Changing a minibinder against an Alcaligenaceae cupin

The target was a cupin from Alcaligenaceae, a member of a protein family built on a small beta barrel. The binder was a 71-residue helical minibinder.

Target sequence: MTIQKFAQLEVPGLLGEKEVHPGSLGDVKAETRSLDVTIANRPGCETGFWECTPGSFPRTIKSGEIMHILAGAGSFQPEDGDKVNFAAGDTLFFPADTRGLWEIRETVRKLYVMV

Starting binder: NDLKGLTEKERRRKLMRREFEKVRKIFDKILKEISELEEKGILSPKEAEKLRVDVYFIAEPVFEAIKKKYQ

Predicted starting complex, target first:
Amino acid sequence: MTIQKFAQLEVPGLLGEKEVHPGSLGDVKAETRSLDVTIANRPGCETGFWECTPGSFPRTIKSGEIMHILAGAGSFQPEDGDKVNFAAGDTLFFPADTRGLWEIRETVRKLYVMV
Amino acid sequence: NDLKGLTEKERRRKLMRREFEKVRKIFDKILKEISELEEKGILSPKEAEKLRVDVYFIAEPVFEAIKKKYQ
């Protein structure tokens, strides 16, 4: 077993193929790329890096999620509660069953951990 | 032909994207209509924003159903 290191300058080159987010509606279509990271002896741990270009789309976070924003900016409007604005450097902790609308204003890259 | 020479997995993914595009066009038309009602003053900016958000939430399970069918 070895420690995996991801230098952030190298992460964009490791992301998968760009795809239009299926729920992205309107004139500007958000496109996503991701890199899932496997942690040895933790097969149930969903974690990795995700990148998304500007656009809006709904998201239901069923199990909960920890997000650290590495680049970019946007907002999340929960179904119940106030809009949350975020930018590079912010960390967001989402409870299970959080439902809301993402609005990506500047291309976002994040580290995510599903909990 | 876009599908010629593709693996079965790639073919399924292409068909899924076609279904997404069909549904997306329908919901885009609804969003456009809401914006037109806002421009006419029939909907306030707050009402229009709320309705657009509602459209996204209605669309989400449709896209999830398509995704589930094509894996």

The site combined a target loop, E19 to K29, with neighboring strands carrying P58, T60, R99 and L101. Binder helix 1 lay along the loop, and helix 2 reached across the strands. All structures and binding outcomes here were computed, and none was measured. Each mutant was made from the best design so far, the working design, and compared with it.

The first mutant, R17->H, Y56->D and E60->Q, was predicted to be a worse binder than the starting design. Binder R17 had formed a salt bridge with target E19, Y56 had covered target L25, P58 and L101, and E60 had paired with target R99. The mutant could not be placed reliably, but trading a ring for a charge beside nonpolar residues was a plausible cost.

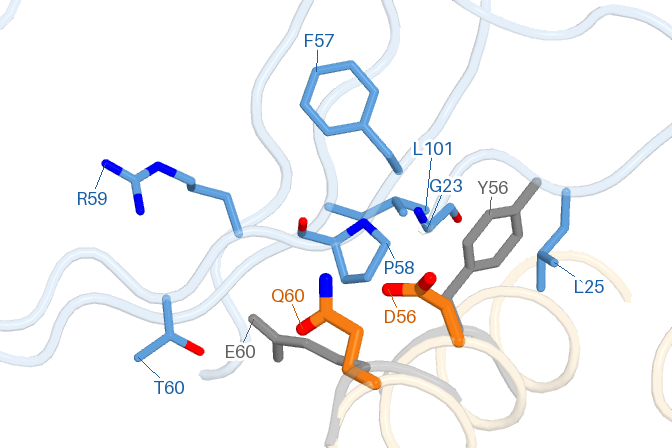
Y56->D and E60->Q overlaid on the earlier pose near target L25, P58, T60 and L101, with old side chains gray, new ones orange and target residues blue. Throughout, dashed lines are the polar contacts of just the one model drawn; only those that persist from model to model count as bonds in the text.

With F27->E, F57->L and A59->W, the model gave much looser binding. Binder F27 had rested on target L25, F57 had lain against target P58, E79, R99 and G100, and A59 had just grazed L25. No dependable complex emerged. A charge and a bulky tryptophan may both have been awkward so close to that leucine.

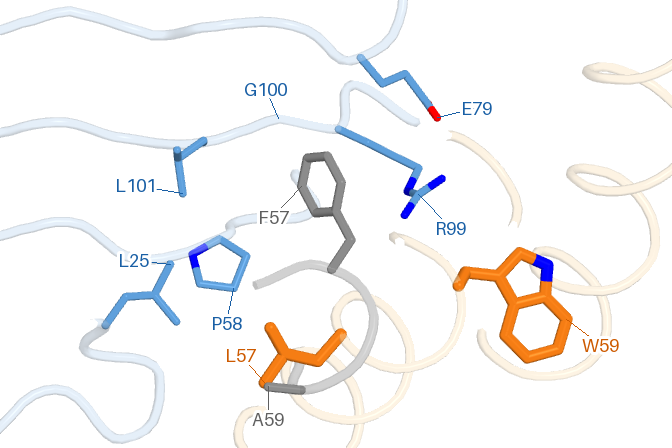
F57->L and A59->W beside target L25, P58, E79, R99 and G100.

The R24->Y, F57->D and F63->Y mutant was expected to bind more weakly. Binder R24 had hydrogen bonded to the backbone of the target loop, and F63 had sat against target P22, G23 and L25. Position 57 also swapped its ring for an acid near target E79, a possible repulsion, though the new pose was too uncertain to tell.

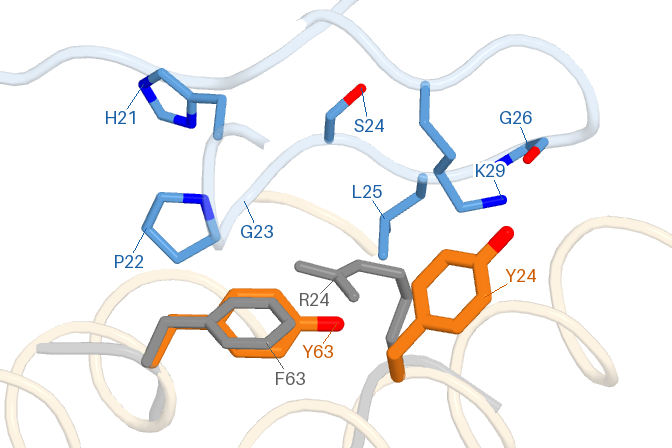
R24->Y and F63->Y overlaid on the earlier pose, along the target loop from H21 to K29.

R17->L with R24->I was unfavorable for predicted binding. Neither new side chain could reproduce the arginines' polar links to target E19 and the loop backbone. The model found no convincing placement, and the two losses could not be separated.

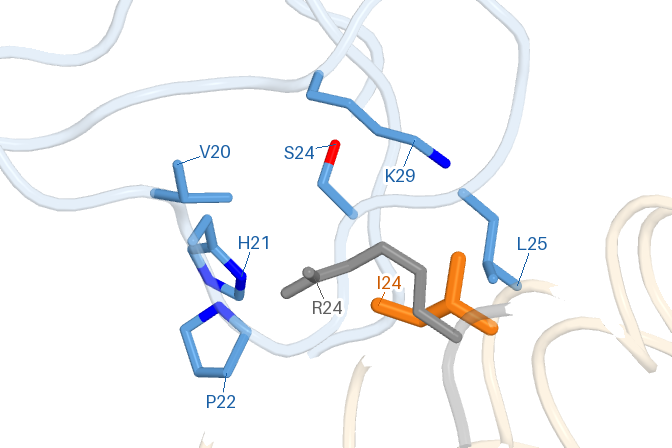
R24->I near target H21, P22, S24, L25 and K29.

R24->F with F27->V reduced the computed affinity. Phenylalanine had no side-chain donor for the target backbone, and valine had less reach toward target L25 than the ring it replaced. Either might have mattered, but the binder's position was left unresolved.

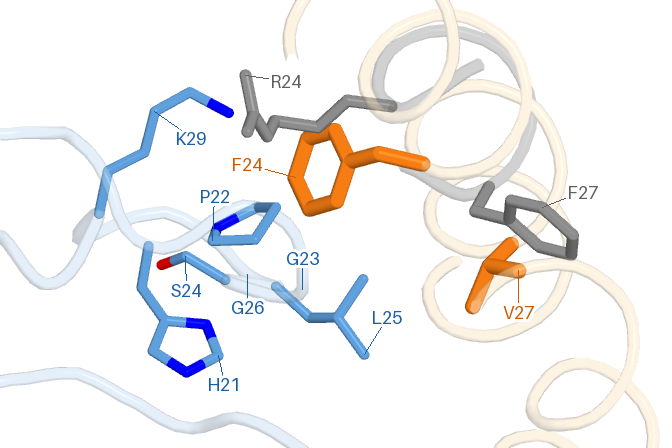
R24->F and F27->V by target P22, S24, L25 and G26.

The L51->E and E60->L mutant was a far better binder in the prediction, and it became the working design. Binder position 51 made no lasting contact in either form. E60 had touched target P58, hydrogen bonded to T60 and formed a salt bridge with R99, whereas L60 nestled against target P58, R59 and R99. Proline rings and arginine stems offer nonpolar surface, so leucine probably suited this spot better than a partly buried charge, although it was not tested alone. Nearby, binder E64 took up a hydrogen bond to target T60, and F63 gained contact with target P58. Binder F57 lost its contacts with P58 and R99.

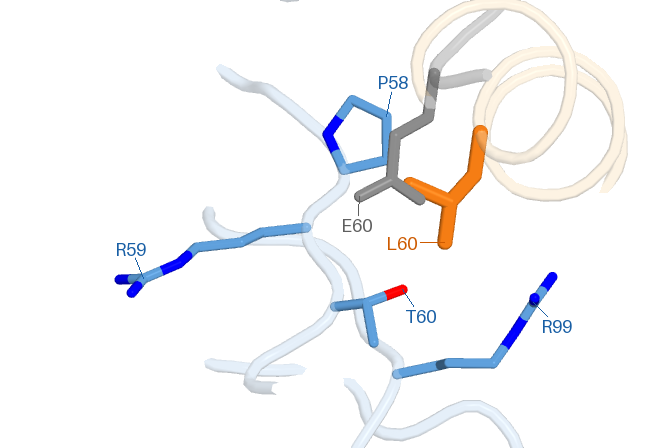
E60->L among target P58, R59, T60 and R99.

Introducing R17->K, E51->L and Y56->H left modelled binding about steady, so the working design stayed. Binder K17 did not keep the bridge to target E19. H56 still lay on target L25, P58 and L101, but lost the contact with S56 and the hydrogen bond to the L25 backbone. A smaller ring apparently served here. Restoring L51 at no net cost also hinted that position 60 had driven the previous gain.

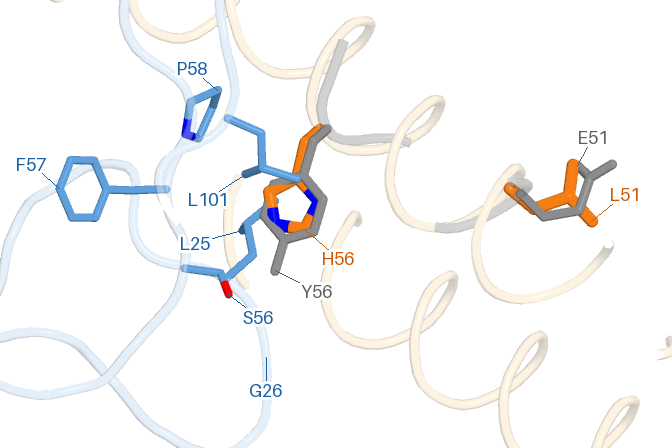
Y56->H and E51->L, with target L25, S56, P58 and L101.

The model expected the R24->M and L60->Q mutant to bind far more weakly. Binder R24 had lined the target loop and hydrogen bonded to the P22 backbone, which a methionine side chain cannot do. Glutamine put a polar group where L60 had covered target P58. That fitted a preference for nonpolar packing at position 60, though no trustworthy pose was available to confirm it.

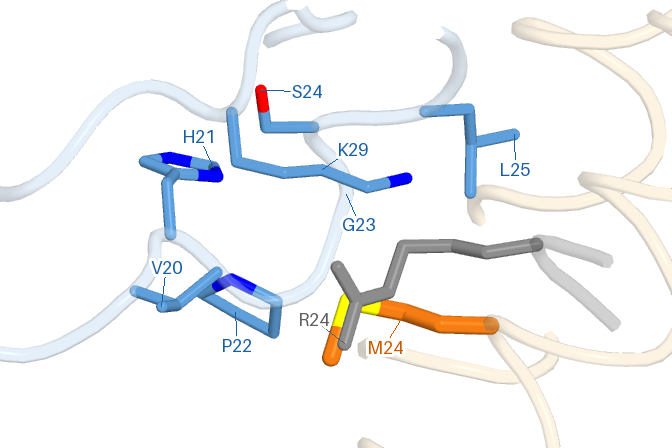
R24->M against target P22, G23, S24 and L25.

F20->K, R24->F and L31->E together were strongly unfavorable for computed binding. Binder F20 had covered target P22 and L31 had touched target L25, and both became charged while position 24 lost its backbone hydrogen bond. The complex was poorly defined, perhaps because helix 1 had lost much of its nonpolar face.

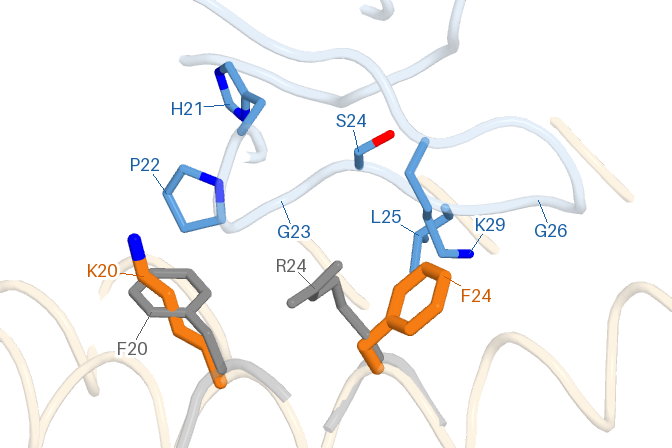
R24->F and F20->K overlaid on the earlier pose near target P22, S24 and L25.

F20->Y with F57->L lowered the predicted affinity. Binder Y20 still met target P22, and L57 still met target E79 and G100, while R24 slipped off target G23. Those contacts did little to explain the drop. One possibility was that a flat ring fitted over the glycine better than a branched side chain.

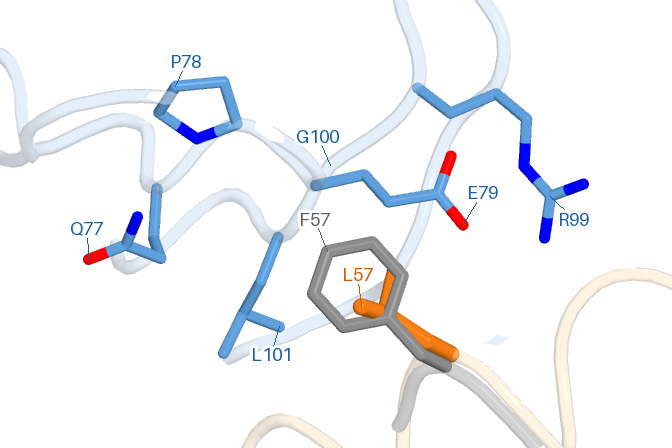
F57->L beside target E79, R99 and G100.

The R17->K, R24->P and I58->A mutant was modelled as a worse binder. This time binder K17 kept the salt bridge with target E19, and position 58 stayed clear of the target. P24 retained only target L25 from the arginine's stretch of loop contacts, and binder F63 lost its contact with L25. Proline in mid-helix may also have distorted helix 1.

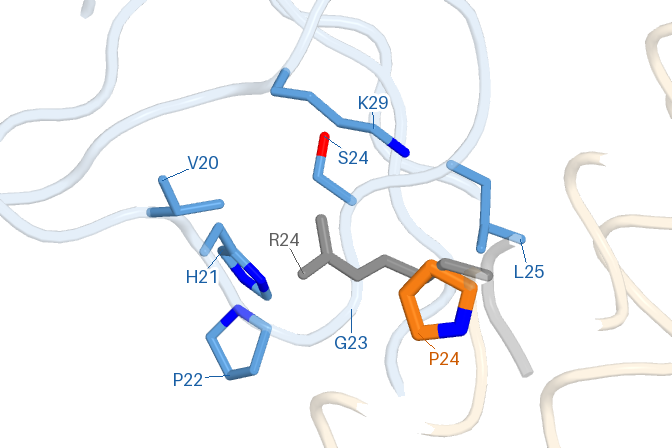
R24->P by target P22, G23, S24 and L25.

D28->H, Y56->I and P61->Q gave much looser binding in the model. Binder D28 had formed a salt bridge with target K29 and a hydrogen bond to the G26 backbone, while P61 had made no consistent contact. Losing both the acid and the ring at 56 might have loosened the hold on either side of target L25, but the mutant's placement was unreliable.

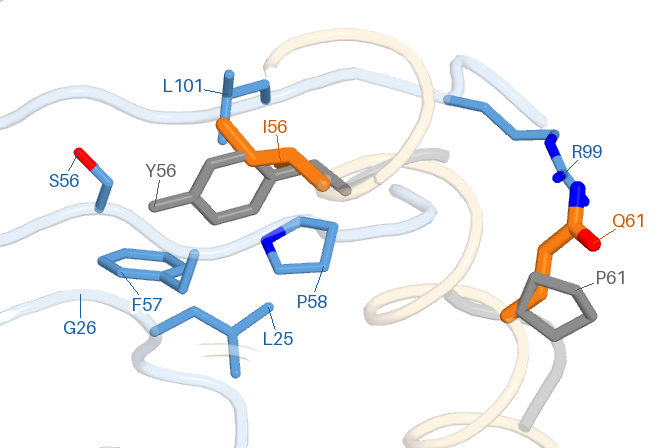
Y56->I and P61->Q overlaid on the earlier pose near target L25, P58, R99 and L101.

The E21->K, V53->L and D54->K mutant was expected to bind more tightly, and all three changes were carried forward. Binder V53 had only brushed target L101, and the longer L53 lightly reached target Q77 as well. Neither lysine made a lasting contact. Such a small difference did not account for the gain, which may have involved overall charge or helix stability.

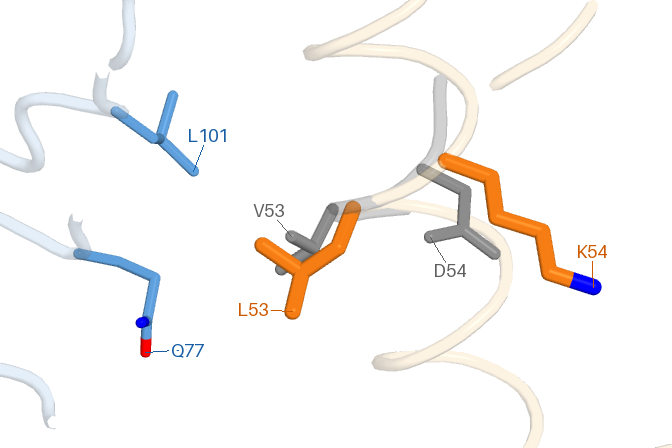
V53->L and D54->K, with target Q77 and L101.

R24->A, Y56->F and F57->Q were, as a set, very unfavorable for predicted binding. Binder A24 lost the hydrogen bond to target P22 and only skimmed S24 and L25. F56 kept the tyrosine's packing on target L25, S56 and L101 and added P58. Q57 came away from target E79 and G100 altogether. That left positions 24 and 57 as the likelier suspects.

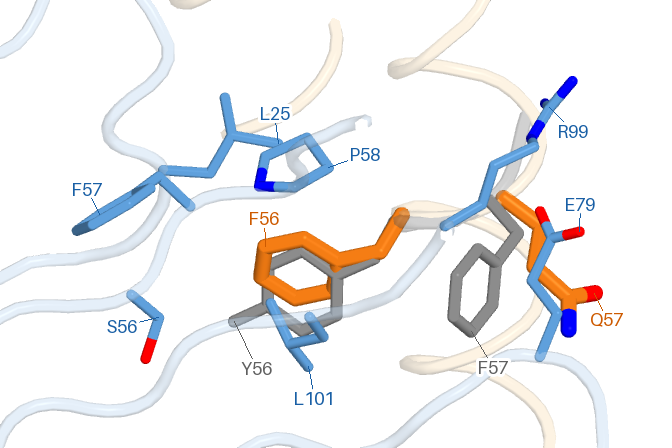
Y56->F and F57->Q near target L25, S56, P58, E79 and L101.

Y56->W with E64->D was an affinity-reducing pair in the model. Binder W56 touched the same target residues, L25, S56 and L101, and D64 kept the hydrogen bond to target T60. The contacts offered no clear cause, though the larger ring or the shorter acid may have fitted less comfortably.

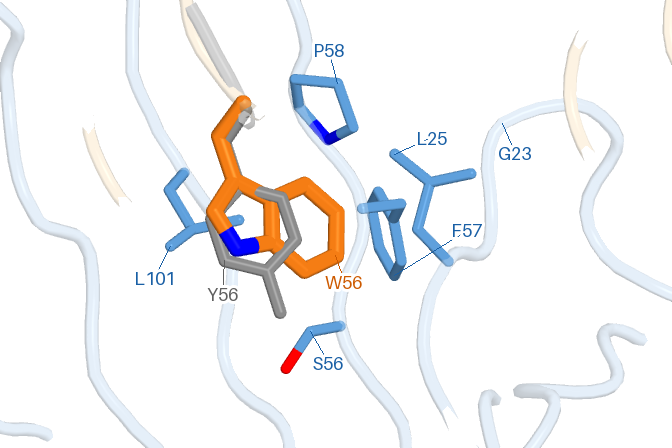
Y56->W against target L25, S56 and L101.

The R24->A, I58->S and P61->T mutant was predicted to be a better binder, and it became the working design. Binder A24 again only skimmed the loop, and S58 stayed off the target. P61 had just grazed target R99, whereas T61 hydrogen bonded to it, and binder R17 gained contact with target P22. The new bond and the removal of a helix proline could both have helped. R24 was evidently dispensable in this setting, which pointed toward F57->Q in the earlier mutant that shared R24->A.

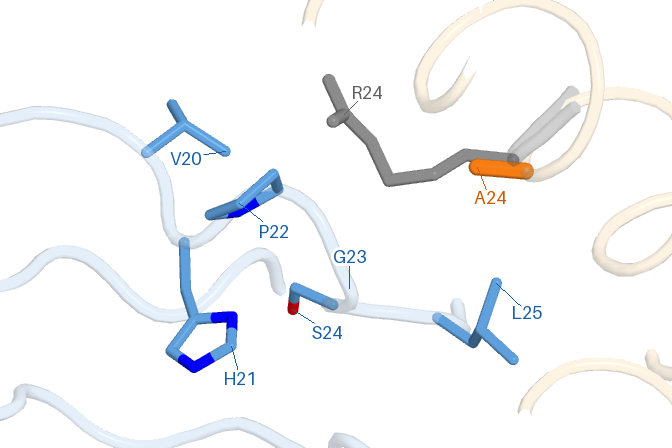
R24->A beside target P22, S24 and L25.

With R13->V and E49->Q, computed binding held about steady, and neither change was kept. Binder V13 gave up a salt bridge with target E19, while Q49 removed a like-charge pairing with target E103. Binder K67 also moved away from target R59. The effects may have cancelled, or these peripheral charges may have counted for little.

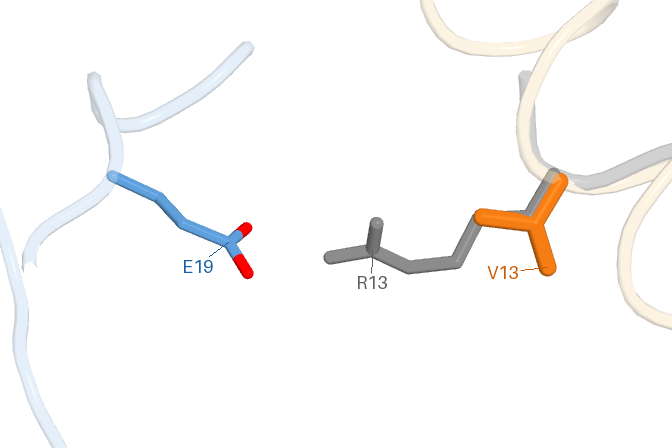
R13->V near target E19.

The R13->Y, R17->M and F63->S mutant was expected to bind more weakly and was not kept. Both salt bridges to target E19 disappeared. Binder M17 still touched target P22 but lost the hydrogen bond to the V20 backbone, and S63 no longer reached target G23 and P58. Since losing R13 had been tolerated before, positions 17 and 63 were the more probable causes.

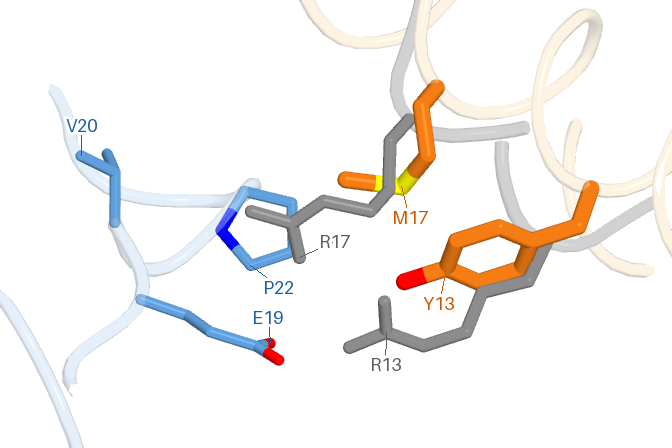
R17->M and R13->Y by target E19, V20 and P22.

The best design overall carried E21->K, R24->A, L51->E, V53->L, D54->K, I58->S, E60->L and P61->T. It was predicted to bind far better than the start, with a confidently modelled interface.

Final binder: NDLKGLTEKERRRKLMRREFKKVAKIFDKILKEISELEEKGILSPKEAEKERLKVYFSALTVFEAIKKKYQ

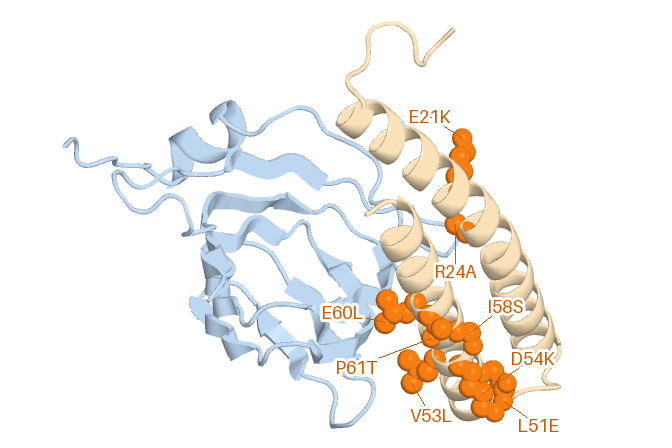
The final complex, with the target pale blue, the binder pale orange and side chains that differ from the start as orange spheres.

Taken together, the predictions favored nonpolar cover for target P22, L25 and P58. On the binder, that meant leucine at 60 against target P58 and the two arginines, F20 on P22, F27 and L31 on L25, and F63 over G23 and P58. They also favored phenylalanine at 57 over target G100 and a modest ring at 56, tyrosine or histidine, between target L25 and L101.

Around that core, the favored design had polar partners: binder R17 for target E19, D28 for K29, T61 for R99, and E64 for T60 and R99. Alanine sufficed at 24 in the final setting, and the charges at 13 and 49 looked optional. Because changes always came in groups, these assignments remained inferences. The predictions argued against charges at 20, 27, 31 and 56, polar replacements at 57, 60 and 63, tryptophan at 56 or 59, and proline or large hydrophobic side chains at 24.